# Minibinder design against a Planctomycetota CdiI domain protein

The target was a CdiI immunity protein domain-containing protein from Planctomycetota, and the sequence used may represent just one domain.

Target sequence: MDLKDYCSQRWPQLYEFSHYFNEDVNELFGSTEGAIGAFLSNSSPEHVERVLNELEEYLVFSREYLSKHPEANDDYLYDSMAFNYIPSAEGYTAIGWLEHVRERFRDYLARTQGQGQ

The site was mostly helical, combining aromatic and nonpolar target residues (Y15, H19, Y20, L28, F29), acidic ones (E16, D24, E27) and a polar stretch running from S41 to R50.

Starting 71-residue minibinder: MLSDAELEEMLARKRKEYPELVDEALRELEASGLPPQARDIFKFWLIVSAGRATPEDVRRKLRELAEEARQ

Modelled complex:
């Protein structure tokens, strides 16, 4: 089973999130940051929580994988989860970008759930 | 969130690009009985997913949205 098949089957909610990062991202959302925002706008907090939980597990896996395959950094997000995104183009490592996404999700949940109380 | 007109325009473009998947997905949506808000969520999902999703992914997404609508 190749890496993309393994990861997409293990973390299907995160794989769905990765669909926002396709060849049309600039036309649809203007930017990578716009794509994150669009996902958050089209998702319930419960759905975002499910994706965040998968992202946390994927981060643990990704850190271990990249420790063994450091040369894969720019290709990793595409090869493992189909993110059509090269993190170094924006000054990120693959892990750094994933941590950025996690913070965007955490910020959204804090605002949405805190406001709902 | 896209307006209804923007959503339908983008969906029509994806239908031209991926007609088999989009036509099947819309047929399944019509049969699903989802409430209007969930149908809009599904259409937006289809717009972003049409180049990568399989018919199995379509059925899974419809089941997820149906479950969420019951809550």
């Amino acid at each position: 089973m190749d890496l993309k098949d393994y990861c997409s089957q293990r973390w299907p909610q995160l794989y769905e999130f990765s669909h926002y990062f396709n060849e049309d991202v600039n036309e649809l959302f203007g930017s990578t940051e716009g794509a994150i925002g669009a996902f958050l706008s089209n998702s319930s907090p419960e759905h975002v929580e499910r994706v965040l939980n998968e992202l946390e597990e994927y981060l643990v896996f990704s850190r271990e994988y990249l420790s063994k395959h450091p040369e894969a950094n720019d290709d990793y997000l595409y090869d493992s989860m189909a993110f059509n995104y090269i993190p170094s183009a924006e000054g990120y490592t693959a892990i750094g970008w994933l941590e950025h996404v996690r913070e965007r999700f955490r910020d959204y949940l804090a605002r949405t759930q805190g406001q709902g109380q | 969130m896209l307006s209804d007109a923007e959503l339908e325009e983008m969906l029509a473009r994806k239908r031209k690009e991926y007609p088999e998947l989009v036509d099947e997905a819309l047929r399944e949506l019509e049969a699903s009985g989802l409430p209007p808000q969930a149908r809009d969520i599904f259409k937006f999902w289809l717009i972003v997913s049409a180049g990568r999703a399989t018919p199995e992914d379509v059925r899974r997404k419809l089941r997820e949205l149906a479950e969420e609508a019951r809550q």

All structures and binding outcomes described here were computed, not measured. Each variant was built on and compared with the parent, meaning the best design up to that point. Mutations always refer to the binder.

## E68L

The E68L variant was predicted to bind more weakly than the parent. Binder E68, in helix 4, had formed a salt bridge with target R50, which leucine cannot do. Losing that charge pair was a plausible cause, although the variant could not be placed reliably on the target.

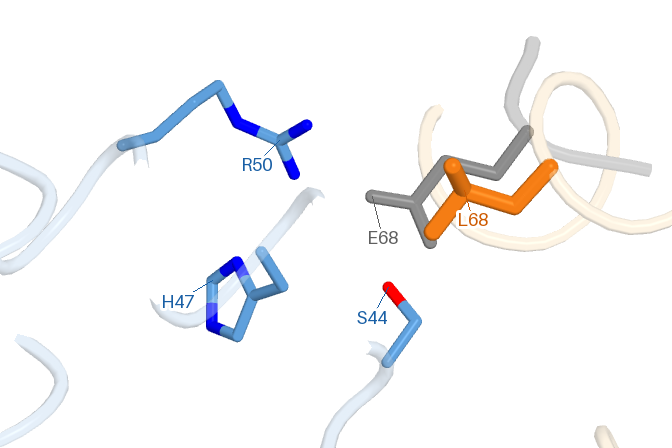
E68L beside target S44, H47 and R50, with the old side chain in gray, the new one in orange and target residues in blue. These views use one predicted model apiece and draw its polar contacts as dashes; the text counts only contacts that most of the models share.

## K61L/E64D

The predicted binding verdict for K61L/E64D was much worse. In helix 4, binder K61 had paired with target E16, while binder E64 sat near that same acid. Leucine removed the favorable charge and aspartate kept the unfavorable one. No dependable complex emerged, and the two effects could not be separated.

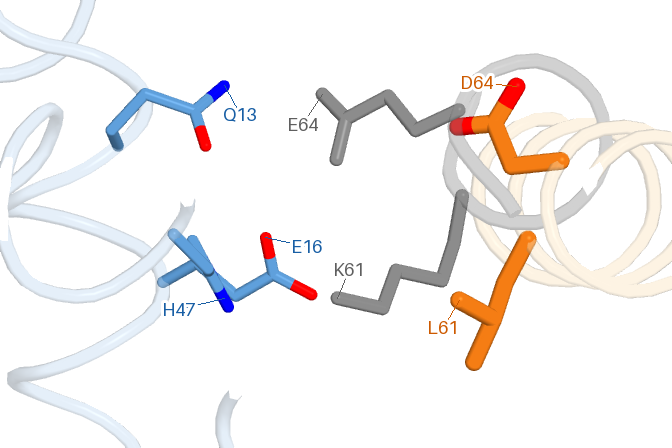
K61L and E64D with target Q13, E16 and H47.

## S49Q

Predicted affinity after S49Q was reduced. Binder S49, in helix 3, had rested against target H19 and hydrogen-bonded to it. Glutamine is also polar, but may have been too long for this close approach; its position remained uncertain.

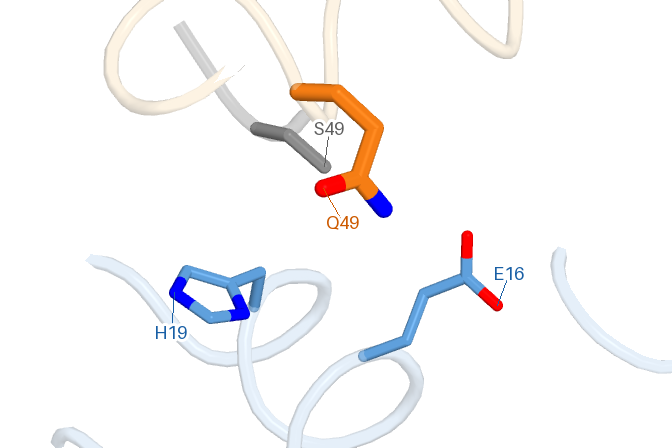
S49Q with target E16 and H19.

## M1Y/S49Y

Carrying M1Y/S49Y, the modelled complex appeared far less stable than the parent's. Binder M1, at the N-terminus, had only grazed target S41, whereas binder S49 had a hydrogen bond to target H19 to lose. With no trustworthy binding geometry, neither tyrosine's contacts could be established.

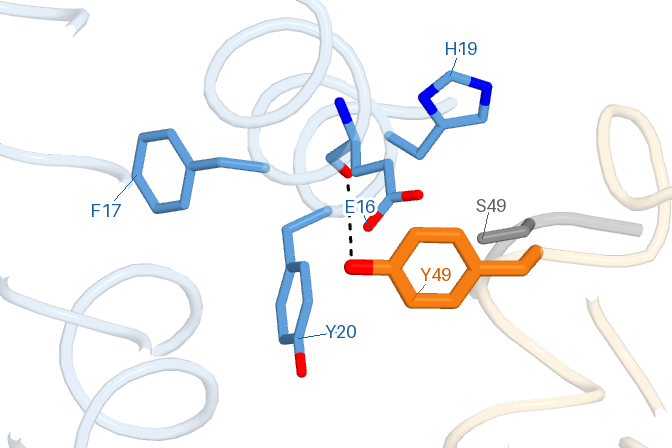
S49Y with target E16, F17, H19 and Y20.

## S49Y

The S49Y variant was expected to bind far more weakly than the parent. It too lacked a reliable placement, showing that this mutation could do severe damage without M1Y. Together with S49Q, it suggested that the space beside target H19 suited a small side chain.

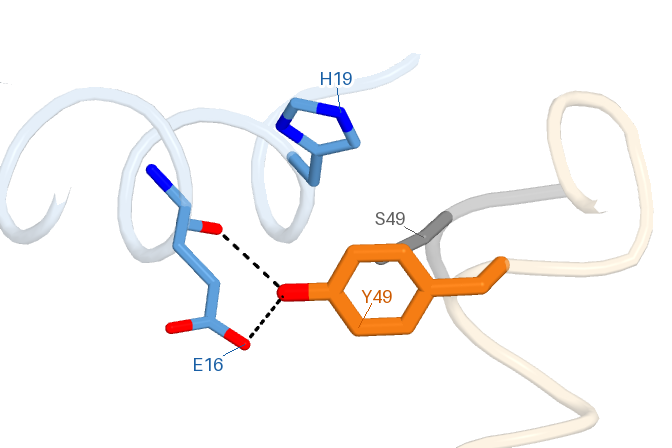
S49Y with target E16 and H19.

## F44I

For F44I, the computed verdict on binding was a large improvement. Binder F44, in helix 3, had lain against target Y20, F29, A38 and N42, and isoleucine retained Y20 and N42. The shorter contact list did not explain the gain, though a smaller hydrophobic group may have let the helix seat more comfortably. F44I was carried forward.

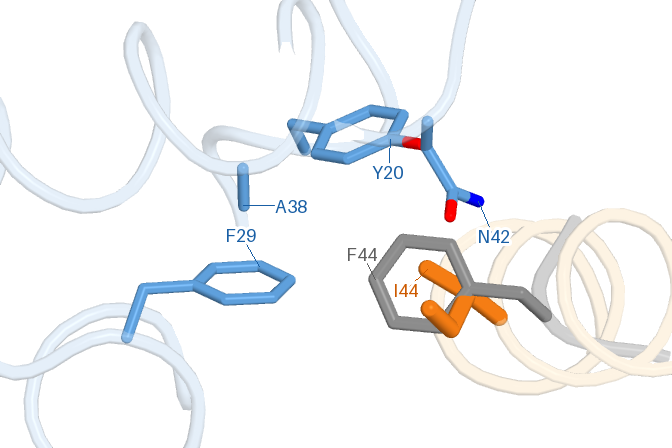
F44I with target Y20, F29, A38 and N42.

## L21I/Q37R

Modelled affinity after L21I/Q37R rose sharply. Neither binder position 21 in helix 2 nor position 37 in helix 3 touched the target consistently, before or after. Elsewhere, binder R52 gained packing against target Y15. The effect may have been indirect, and neither mutation could be credited alone.

Both joined F44I in the parent. In this parent's model, binder I44 leaned on target F29, binder E64 hydrogen-bonded to target H47, and binder E68 engaged target S44.

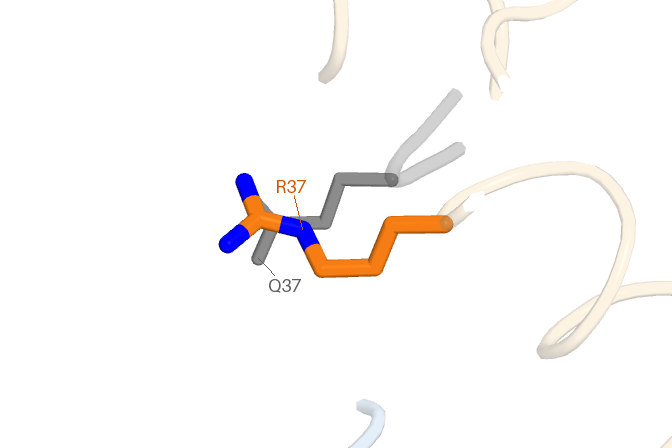
Q37R, with no target residue near enough to be drawn.

## L2V/K61R

With L2V/K61R, the predicted complex looked much less stable. Near the binder's N-terminus, valine preserved the packing of L2 against target L28. Arginine at binder position 61 kept the positive charge but lost the salt bridge to target E16, only brushing target N42 and H47. That was the clearest contact change, though both mutations may have contributed.

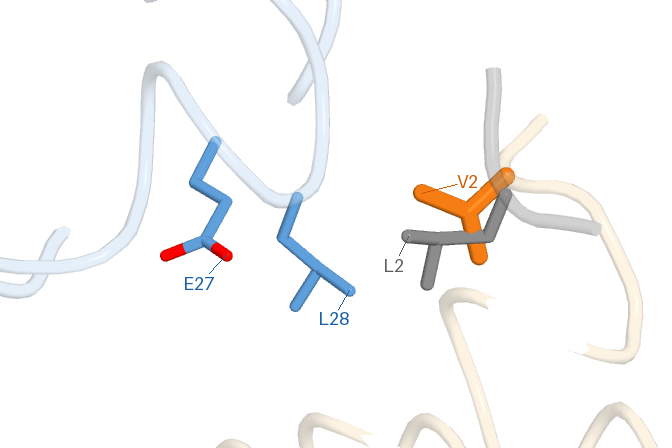
L2V with target E27 and L28.

## K61R

The K61R variant was predicted to bind less well than the parent. Arginine again abandoned target E16 for glancing contacts with target N42 and H47, and binder R52 left target Y15. Lysine's geometry therefore seemed to matter along with its charge. The milder decline hinted that L2V had added to the preceding loss.

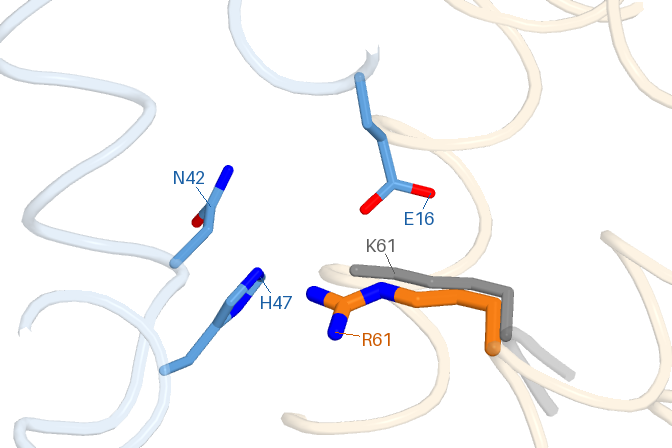
K61R with target E16, N42 and H47.

## L2R

Binding with L2R worsened in the prediction. Arginine still lay against target L28, as leucine had, while binder R52 lost its contact with target Y15. A charged side chain was probably a poorer partner for this nonpolar spot, although the contacts gave no firm explanation.

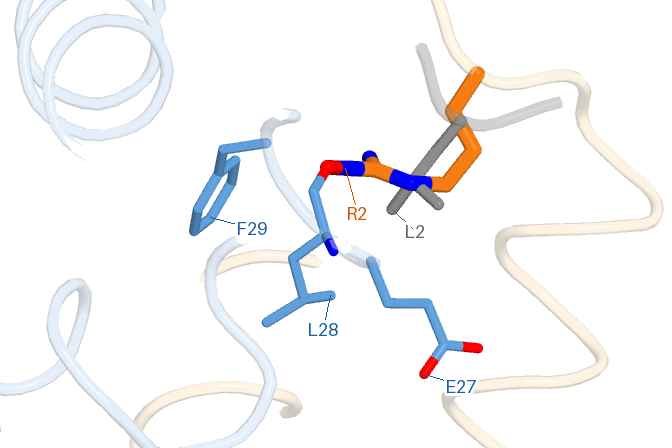
L2R with target E27, L28 and F29.

## K61N

Computed affinity after K61N fell. The short, neutral asparagine made only marginal contact with target E16. Binder R60 took over the salt bridge, binder E64 was no longer close to that acid, and binder R52 traded packing on target Y15 for a hydrogen bond to target H19. These adjustments apparently did not make up for the lysine.

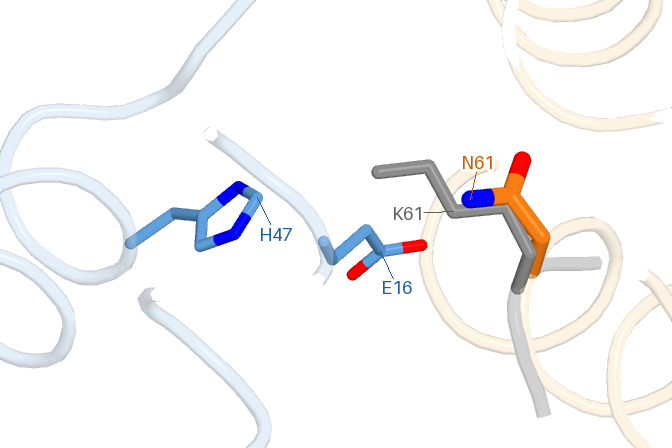
K61N with target E16 and H47.

## E64K

Carrying E64K, the complex appeared far less stable in the model. Binder E64 had been near the like charge of target E16, but had also hydrogen-bonded to target H47. Lysine found no lasting partner, and binder R52 lost target Y15. The glutamate's hydrogen bond, and perhaps its attraction to nearby target R50, seemed to outweigh any repulsion.

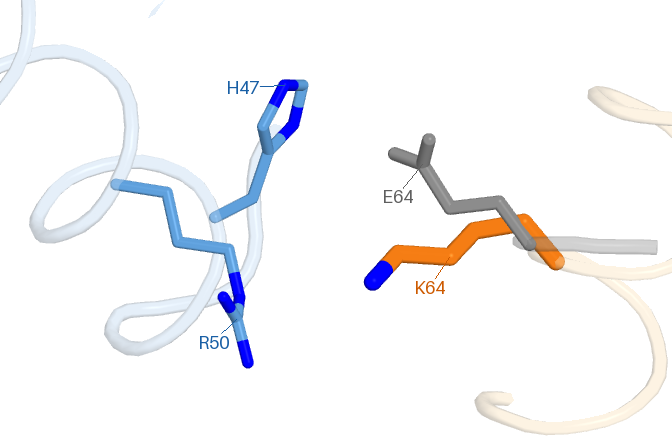
E64K with target H47 and R50.

## I41D/S49Q

The I41D/S49Q variant was expected to show much weaker binding than the parent. In helix 3, binder position 41 exchanged packing against target N42 for a backbone hydrogen bond. Binder Q49 gave up target H19 and instead lay against target E16, bonding to its backbone.

Around target E16, binder R52 moved in, binder W45 lost its packing and binder K61 swapped its salt bridge for the target N42 backbone. The new contacts seemed poor replacements, though the share due to I41D was unknown.

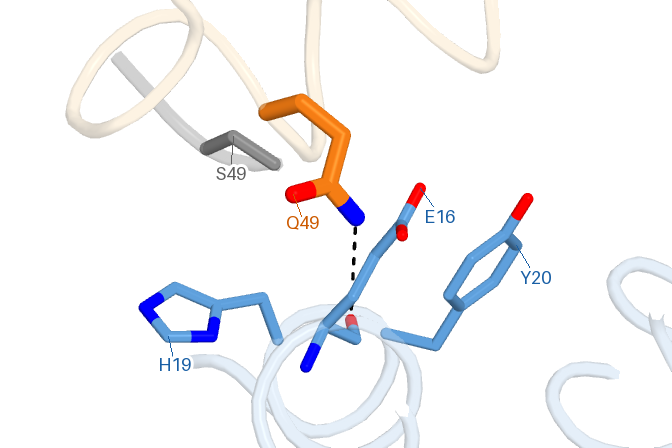
S49Q with target E16, H19 and Y20.

## I41V/I44T

The predicted verdict for I41V/I44T was weaker binding. Binder V41 stayed against target N42 and added a backbone hydrogen bond, while binder position 44 shifted from target F29 to Y20 and N42. Binder R52 left target Y15 and bonded to the target A82 backbone. Threonine's hydroxyl may have suited the aromatic patch poorly, but neither mutation was tested alone.

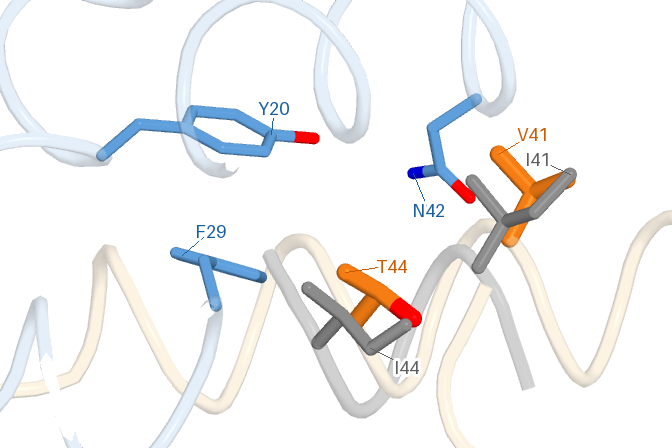
I41V and I44T with target Y20, F29 and N42.

## K14I/R52V

Predicted affinity after K14I/R52V dropped steeply. In helix 1, isoleucine removed the salt bridge from binder K14 to target D24, and binder E17 now sat near that like charge. In the loop after helix 3, valine kept target H19 but no longer reached target Y15.

Packing also lapsed between binder L2 and target L28 and between binder M10 and target E27, while binder I44 moved from target F29 to N42. Either mutation could have driven this broad rearrangement.

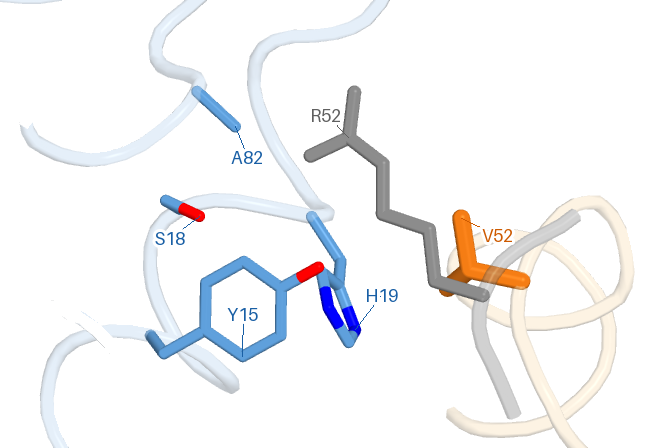
R52V with target Y15, S18, H19 and A82.

## I47G/E68Y

With I47G/E68Y, the computed complex looked far less stable than the parent's. Glycine erased the packing of binder I47 against target L28 and may have loosened helix 3. Tyrosine at binder position 68 still touched target S44 but lacked glutamate's hydrogen bond. Binder M10 lost target E27, and binder R52 exchanged target Y15 for a hydrogen bond to target S18. Both mutations removed an interaction, so both were plausible causes.

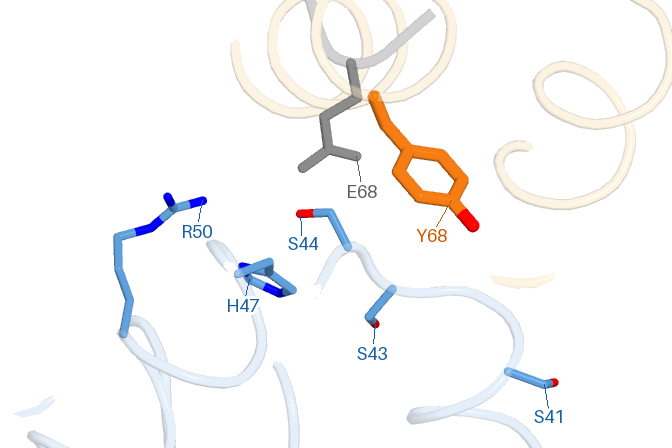
E68Y with target S41, S43, S44, H47 and R50.

## I41A/E68R

The I41A/E68R variant was predicted to bind far more weakly than the parent. Binder I41 had packed against target N42, and binder E68 had hydrogen-bonded to target S44. Alanine offered less surface, and arginine put positive charge near target R50. Either might have hurt, but the complex was too uncertain to tell.

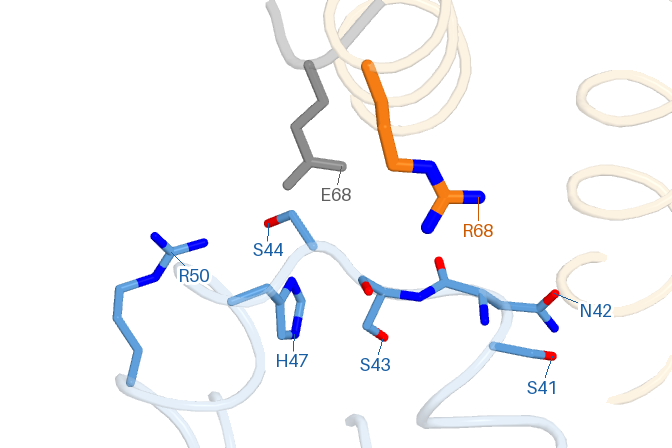
E68R with target S41, N42, S43, S44, H47 and R50.

## E9A

Binding with E9A held about steady in the prediction. Binder position 9, in helix 1, made no persistent target contact as either residue, which fitted the neutral result. The parent kept E9.

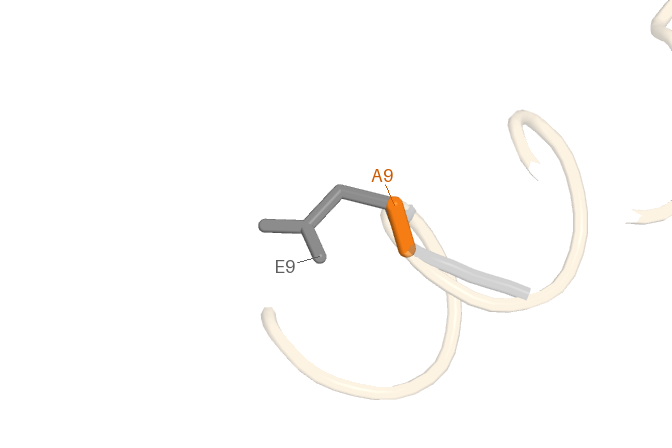
E9A, with no target residue close enough to be drawn.

## W45Y

Modelled affinity after W45Y improved. Binder W45, in helix 3, had both packed against and hydrogen-bonded to target E16. Tyrosine kept only the packing, while binder K61 now lay against target E16 in addition to forming its salt bridge. The smaller ring may have let the lysine settle closer. W45Y was kept.

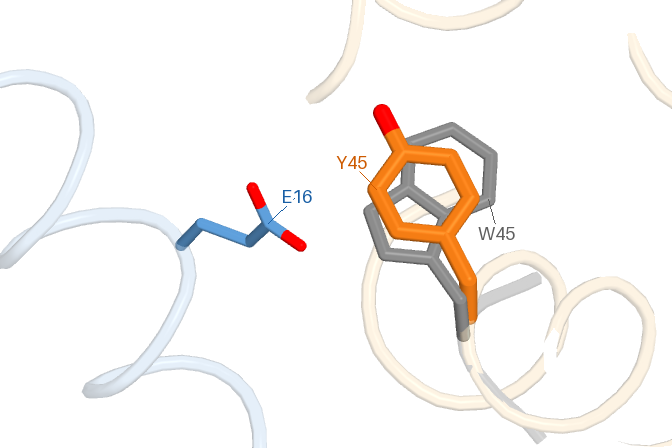
W45Y with target E16.

## Final design

The best design overall was L21I/Q37R/F44I/W45Y, with a confidently modelled interface and much stronger predicted binding than the starting design.

Final sequence: MLSDAELEEMLARKRKEYPEIVDEALRELEASGLPPRARDIFKIYLIVSAGRATPEDVRRKLRELAEEARQ

In this model, binder R37 hydrogen-bonded to the target S41 backbone and binder E64 formed a salt bridge with target R50. Binder R52 lay against target H19 but not Y15, so the Y15 contact, lost in many poorer variants, was apparently not essential.

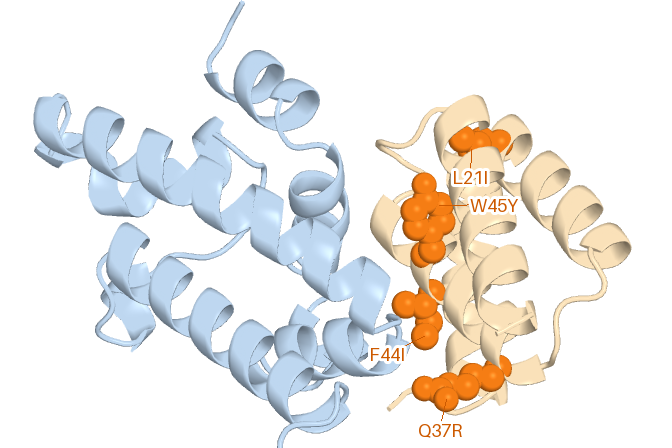
The final complex, with the target in pale blue, the binder in pale orange and side chains that differ from the start as orange spheres.

## What the target wants from a binder

The predictions favored a hydrophobic center on binder helix 3: I44 against target F29, V48 against target H19, Y20 and F29, I47 against target L28 and I41 against target N42. Binder L2 and M10 also covered target L28, and binder R13 paired with target E27, although V48, M10 and R13 were never varied. More bulk was not always favored, since isoleucine beat phenylalanine at binder position 44 and tyrosine beat tryptophan at 45.

Around that center, the models favored a small hydrogen-bonding serine at binder position 49 for target H19, lysine specifically at 61 for target E16, and glutamates at 64 and 68 for target S44, H47 and R50. They disfavored enlarging S49, replacing K61 even with arginine, putting arginine at position 2, and removing or reversing those acidic charges. Variants that shrank the helix 3 aliphatic residues, made them polar, or replaced K14 and R52 also fared poorly, though those changes were only tested in pairs.